The surface this binder covers is mostly helical, a patch of nonpolar side chains with charged residues among and around them. It belongs to a tautomerase cis-CaaD-like domain-containing protein from Nocardia, and the binder is a helical minibinder of 65 residues.

Target sequence: MPLWHIYHPADTYSDQDKQDFARDITALYTKFGLPDFYVVVLFREIDESSIYVAGRPARDTVRIVVEHLARHLDDPDMRRRSTQALNAIMEPYTGGRGLHWEFHTYESPRDLWMIAGQFPPDAGSEAEQAWARAGKPLPLSP

Starting binder sequence: NRLSLENRRIIGTFPISDLEERGLISPELAEELRSALEDDEQAERFAAAYDEAATIEEAIERFLA

Here is the predicted structure of the unmutated complex.
């Protein structure tokens, strides 16, 4: 389910940058055993006349929105560590290039998520591991 | 496109703490791993294990081997 919206001006990221950035994002989740096709990254080019920060036109600005499934643990320290890991993935493509940037994450309930017409298998289940090995959704028994 | 050692240290710290919180590794092992990540040579070794492993659990196994 990880869904990334990367809003950026024209000429910010080359095709190679997008490939590298999307690969780095995907690896973060597959280390937790998630199927790689759960991860969707959308590069959204925004005309520079349409980006405002502090009420002023803003060039060289990247805004990222990340959606995750709701976590079962409600620990502020763990939430901050997760956010720092996301920051570390983004930084080489944003602040490390001298861009102004900001991101935030929000969460969605798991029971509001379907992929390829199916509710996905339970996290960490044998069925989810089979999906990860196949690299695609597989038919599930109800 | 290779992440810096500092960024890889940060990325590794979250999964270690997550495994500890979920009871999948002992608090003693989690602290040992986090402390190892503060040493540059050990952080380099962990980063190599992390890059080669399919999951964080495998990365830890490779690092401790």
């Amino acid at each position: 389910m990880p869904l990334w919206h990367i809003y950026h001006p024209a000429d910010t990221y080359s095709d190679q940058d997008k490939q590298d950035f999307a690969r780095d994002i995907t690896a973060l989740y597959t280390k937790f055993g998630l199927p790689d096709f759960y991860v969707v990254v959308l590069f959204r080019e925004i005309d520079e006349s349409s980006i405002y920060v502090a009420g002023r036109p803003a060039r060289d600005t990247v805004r990222i929105v990340v959606e995750h499934l709701a976590r079962h643990l409600d620990d502020p320290d763990m939430r901050r560590r997760s956010t720092q890991a996301l920051n570390a993935i983004m930084e080489p493509y944003t602040g490390g290039r001298g861009l102004h940037w900001e991101f935030h994450t929000y969460e969605s309930p798991r029971d509001l998520w379907m992929i390829a017409g199916q509710f996905p298998p339970d996290a960490g289940s044998e069925a989810e591991q089979a999906w990860a090995r196949a690299g695609k959704p597989l038919p599930l028994s109800p | 496109n290779r992440l810096s050692l500092e960024n890889r240290r940060i990325i590794g710290t979250f999964p270690i703490s997550d495994l500890e919180e979920r009871g999948l590794i002992s608090p003693e092992l989690a602290e040992e791993l986090r402390s190892a990540l503060e040493d540059d040579e050990q952080a380099e070794r962990f980063a190599a294990a992390y890059d080669e492993a399919a999951t964080i659990e495998e990365a830890i196994e490779r690092f401790l081997a």

Every structure and every effect on binding described here comes from computation, not from an experiment.

In the starting model, the binder's first helix lays Ile10, Ile11 and Phe14 across a stretch of the target that includes Phe32, Met78, Ala88 and Ile89. Farther along the binder, Tyr50, Ala53 and Ile56 hydrogen-bond with the target's Lys31. Each variant is made from the parent, meaning the best design so far, and is compared with it. The changed residues always belong to the binder.

Say we put phenylalanine in place of Tyr50. Gain, loss, or no real change in binding?

Prediction: Loss. Tyr50, in the third helix, rests against the target's Lys31 and shares a hydrogen bond with it that involves the backbone. Phenylalanine keeps the ring but lacks the hydroxyl, and the variant cannot be placed reliably on the target, which suggests that the hydroxyl helps anchor the binder.

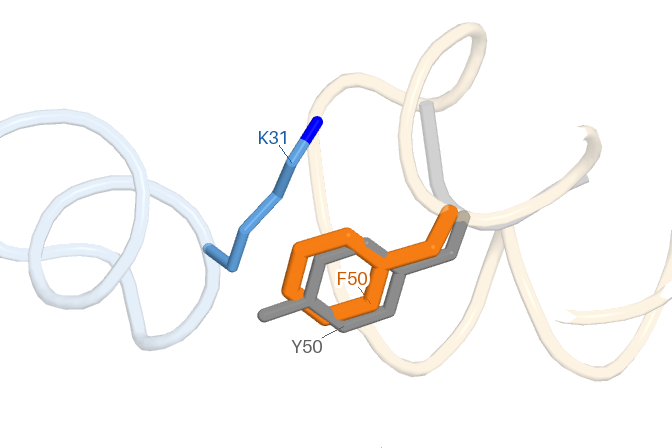
Phenylalanine in place of Tyr50 beside the target's Lys31, with the old side chain gray, the new one orange and the target blue. Each close-up shows one of several predicted models, with close polar atoms joined by dashes; the text counts only contacts that most of the models share.

Would isoleucine in place of Asn7 hurt the binder's grip on the target?

Prediction: Yes, it would weaken binding. Asn7, in the first helix, touches the target's Ala88, whereas isoleucine leaves the binding mode uncertain. A branched, nonpolar side chain may fit poorly here, even beside an alanine.

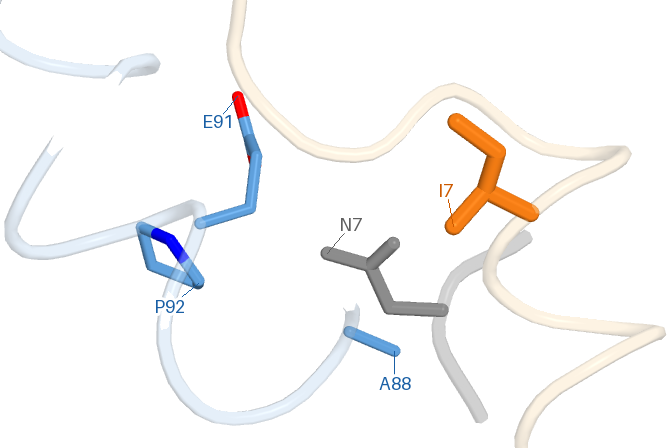
Isoleucine in place of Asn7, overlaid on the parent's pose near the target's Ala88, Glu91 and Pro92.

Up, down, or flat: where does binding go with tryptophan in place of Arg22?

Prediction: Down. Arg22, in the first helix, has no lasting contact with the target, and the variant has no dependable bound position, so the contacts do not explain the loss.

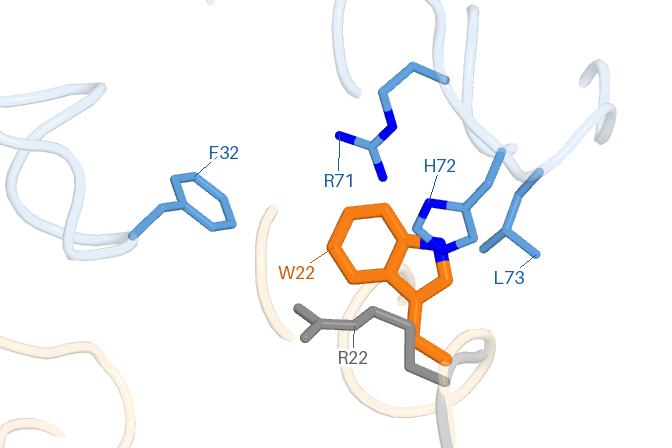
Tryptophan in place of Arg22, overlaid on the parent's pose near the target's Phe32, Arg71, His72 and Leu73.

Does serine in place of Ile10 weaken or strengthen binding?

Prediction: It weakens it. Ile10 lies against the target's Gln84 and Ala88, and with serine the model finds no convincing fit. A small, polar side chain probably cannot cover the surface that isoleucine buries.

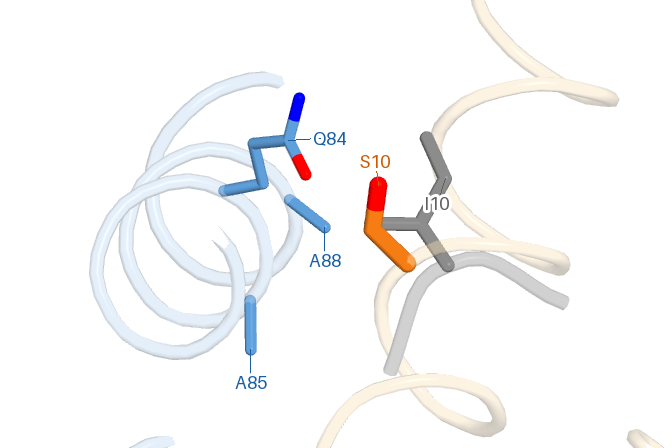
Serine in place of Ile10, with the target's Gln84, Ala85 and Ala88.

Does the variant with aspartate in place of Ile56 lose affinity?

Prediction: Yes, affinity is lost. Ile56, in the fourth helix, bonds backbone to backbone with the target's Lys31. Aspartate could in principle do the same, yet the binder's placement becomes doubtful, hinting that the side chain matters too.

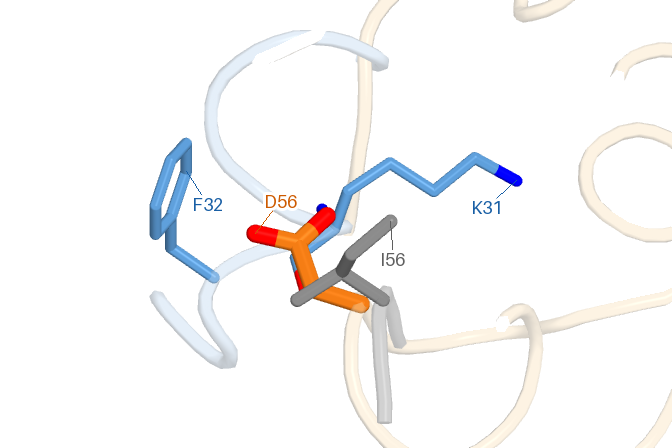
Aspartate in place of Ile56, overlaid on the parent's pose beside the target's Lys31 and Phe32.

Is the variant with histidine in place of Glu21 a stronger binder?

Prediction: Yes, much stronger. Glu21, in the first helix, touches the target's Met78 but holds a negative charge near the target's Asp75. Histidine nestles against both, probably relieving that repulsion. The gain comes even though the binder's Asp18 loses its salt bridge to the target's Arg71, and the binder's Arg22 now sits near that positive charge. This variant becomes the parent.

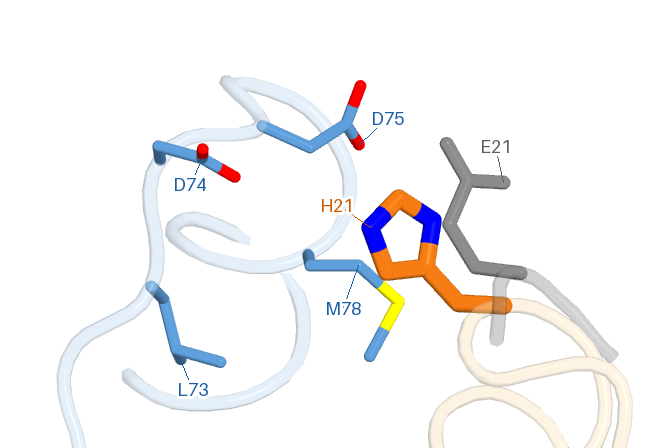
Histidine in place of Glu21, with the target's Leu73, Asp74, Asp75 and Met78.

Say we put threonine in place of Ser17. Gain, loss, or no real change?

Prediction: No real change. Either residue reaches from the first helix to the target's Met78 and Arg81, so the extra methyl group seems to add little. The binder's Arg34 no longer lies near the like charge of Arg81, without evident benefit. The parent keeps serine.

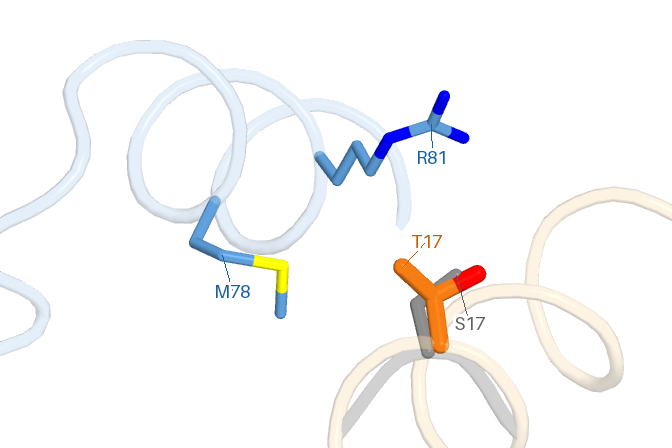
Threonine in place of Ser17, with the target's Met78 and Arg81.

Would phenylalanine in place of Leu3, together with methionine in place of Asp18, hurt the binder's grip?

Prediction: No, it would improve it. In the opening loop, Leu3 touches the target's Pro92, while phenylalanine also reaches its Asp24 and Ile89. In the first helix, Asp18 meets the target's Phe32, while methionine extends to its Leu73 and Met78 as well. Both changes plausibly bury more nonpolar surface, but neither can be credited alone. Both pass into the new parent.

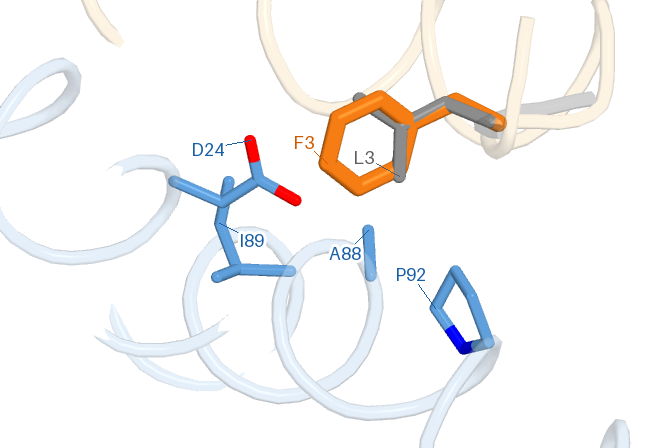
Phenylalanine in place of Leu3, with the target's Asp24, Ala88, Ile89 and Pro92.

Up, down, or flat: binding with proline in place of Phe14?

Prediction: Far down. Phe14 sits among the target's Phe32, Met78, Arg81, Ser82 and Ala85, and no trustworthy complex emerges with proline. Proline removes the aromatic ring and cannot donate a backbone hydrogen bond, so it likely both empties this site and distorts the first helix.

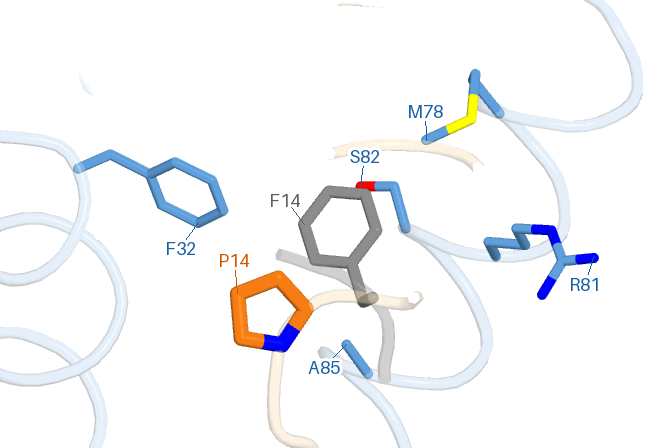
Proline in place of Phe14, overlaid on the parent's pose among the target's Phe32, Met78, Arg81, Ser82 and Ala85.

Does tyrosine in place of Phe14 weaken or strengthen binding?

Prediction: Neither; it holds steady. Tyrosine meets the same target residues as phenylalanine. The ring appears to do the work, with the hydroxyl merely tolerated, and the parent retains Phe14.

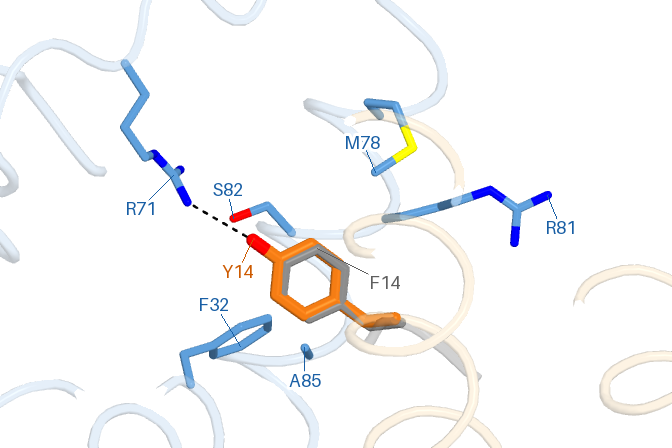
Tyrosine in place of Phe14, with the target's Phe32, Arg71, Met78, Arg81, Ser82 and Ala85.

Does the variant with glutamate in place of Arg2 lose affinity?

Prediction: No, affinity is about the same. In the parent's opening loop, Arg2 forms salt bridges with the target's Asp20 and Asp24, hydrogen-bonds to its Tyr93 and touches its Pro92. Glutamate holds none of these, though the binder's Asn1 now leans on Tyr93. Perhaps such polar contacts at a chain end gain little over contact with water. Arg2 stays.

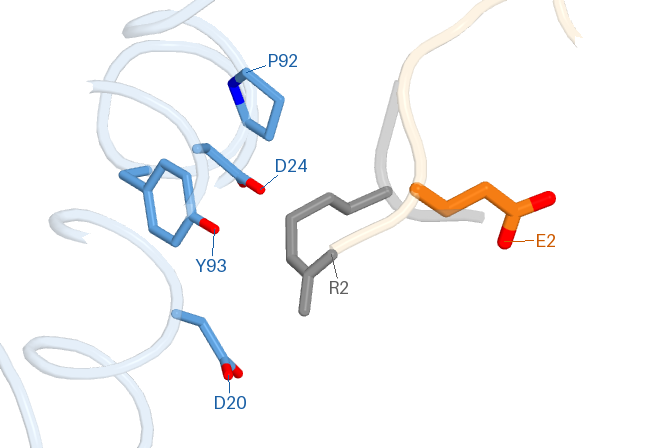
Glutamate in place of Arg2, with the target's Asp20, Asp24, Pro92 and Tyr93.

Is the variant with aspartate in place of Phe3 and phenylalanine in place of Ile56 a stronger binder?

Prediction: No, it is weaker. Aspartate gives up the contacts with the target's Asp24, Ile89 and Pro92, and the neighbouring Arg2 loses part of its hold. Phenylalanine at position 56 keeps the backbone bond and adds packing against the target's Leu28, Lys31 and Phe32. The loop's losses may outweigh that addition, but the two changes cannot be judged separately.

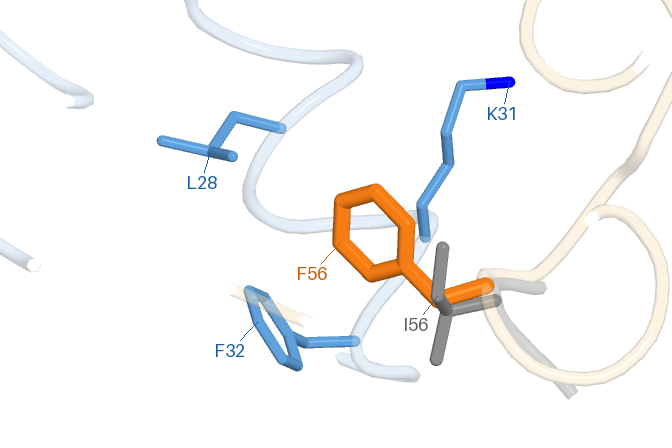
Phenylalanine in place of Ile56, with the target's Leu28, Lys31 and Phe32.

Say we put tryptophan in place of Ala53. Gain, loss, or no real change?

Prediction: A large loss. This position, in the loop before the fourth helix, keeps its backbone hydrogen bond to the target's Lys31, and the binder's Arg2 merely shifts its packing. The contacts leave the drop unexplained, though a bulky ring might strain the loop.

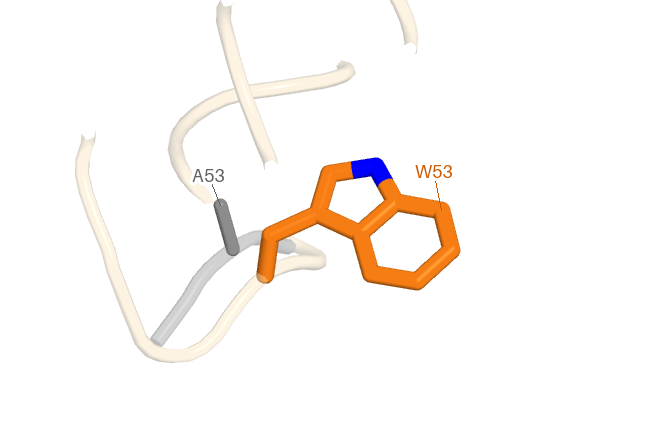
Tryptophan in place of Ala53, with no target residue near enough to be drawn.

Would glutamate in place of Asn7 hurt the binder's grip?

Prediction: Yes, it would weaken binding. In the current parent, Asn7 touches the target's Ala88 and hydrogen-bonds to its Glu91. Glutamate touches both but trades that bond for a meeting of negative charges. Since isoleucine also fares poorly, this position may prefer a neutral hydrogen-bond donor.

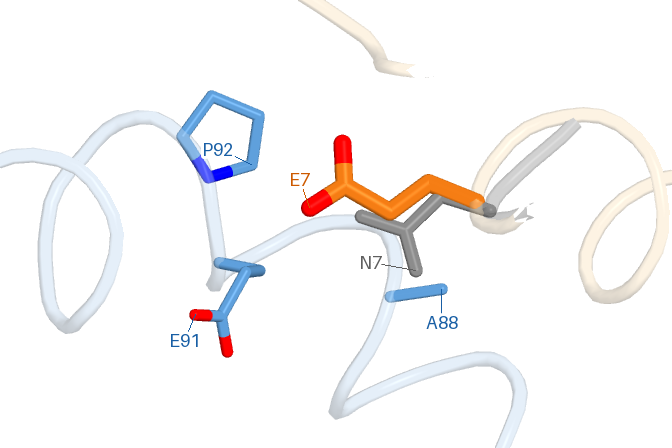
Glutamate in place of Asn7, with the target's Ala88, Glu91 and Pro92.

Up, down, or flat: binding with glutamine in place of Ile56?

Prediction: Down. Glutamine preserves the backbone bond to the target's Lys31 and even reaches its Phe32, so no lost contact accounts for the result. Taken with the aspartate variant, it suggests that polar side chains suit this position poorly.

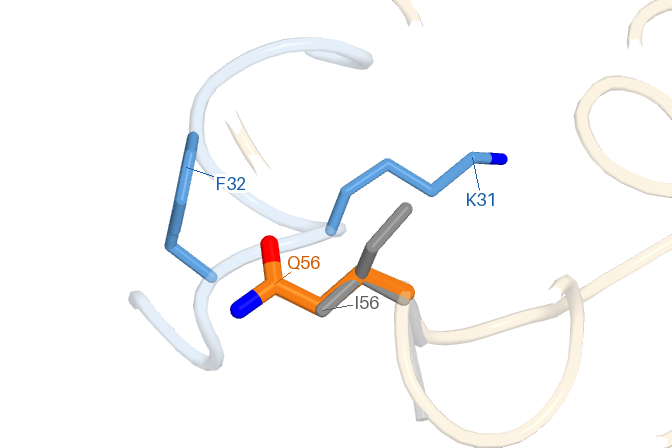
Glutamine in place of Ile56, with the target's Lys31 and Phe32.

Does serine in place of Pro15 weaken or strengthen binding?

Prediction: It strengthens it greatly. Pro15 presses on the target's Phe32, which serine only grazes, but the binder's Ile56 now settles against both Lys31 and Phe32 of the target. Removing a proline from within the first helix may let the whole binder seat itself better. Serine is carried into the new parent.

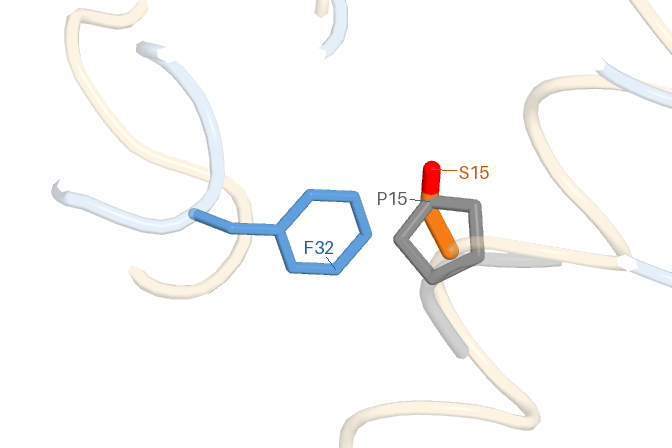
Serine in place of Pro15, with the target's Phe32.

Does the variant with valine in place of Thr55 lose affinity?

Prediction: No, affinity is roughly preserved. Thr55, in the loop before the fourth helix, just brushes the target's Lys31. Valine, similar in shape but nonpolar, makes fuller contact, apparently too little to matter. Threonine stays.

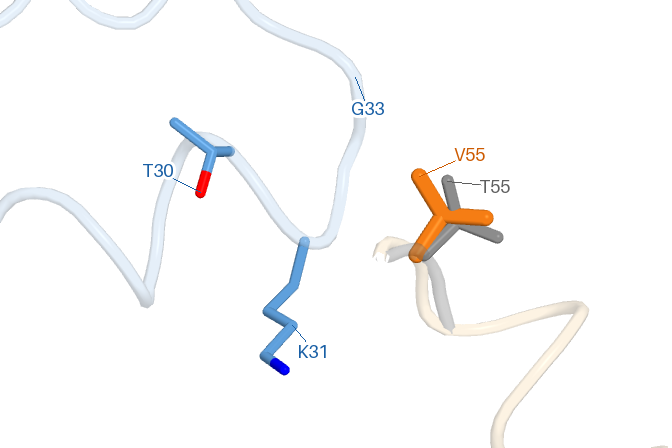
Valine in place of Thr55, with the target's Thr30, Lys31 and Gly33.

The best design overall has phenylalanine in place of Leu3, serine in place of Pro15, methionine in place of Asp18 and histidine in place of Glu21. It is predicted to bind far better than the starting design, and its interface is modelled with confidence.

Final binder sequence: NRFSLENRRIIGTFSISMLEHRGLISPELAEELRSALEDDEQAERFAAAYDEAATIEEAIERFLA

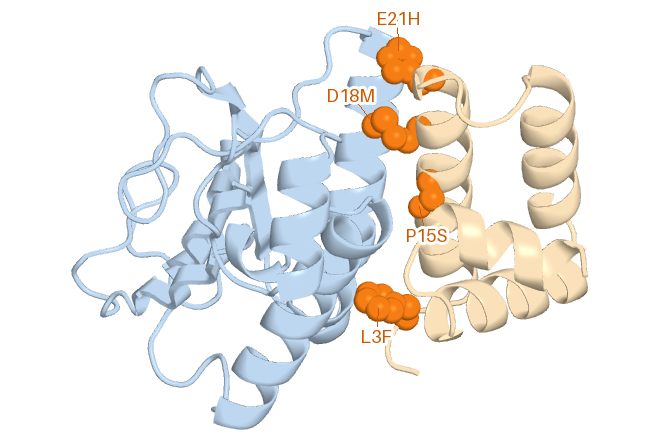
The whole final complex, with the target pale blue, the binder pale orange and the side chains that differ from the start as orange spheres.

Against this target, the predictions favor a first helix with a largely nonpolar face. Its centre is an aromatic ring at position 14, phenylalanine or tyrosine, next to the target's Phe32 and Met78. The binder's Ile10 and Ile11 cover the area around the target's Ala88. Phenylalanine at position 3 and methionine at position 18, supported only as a pair, extend the packing at either end, and serine does much better than proline at position 15.

Near the target's acidic residues, the predictions favor asparagine at binder position 7, facing Glu91, and histidine at position 21, facing Asp75, whereas the salt bridges of the binder's Arg2 appear dispensable. Around the target's Lys31, they favor hydrogen bonds from tyrosine at position 50, a small alanine at 53 and a nonpolar isoleucine at 56.

They weigh against proline within the first helix, negative charge at positions 7 and 21, a small polar residue at 10, tryptophan at 22 or 53, and polar side chains at 56.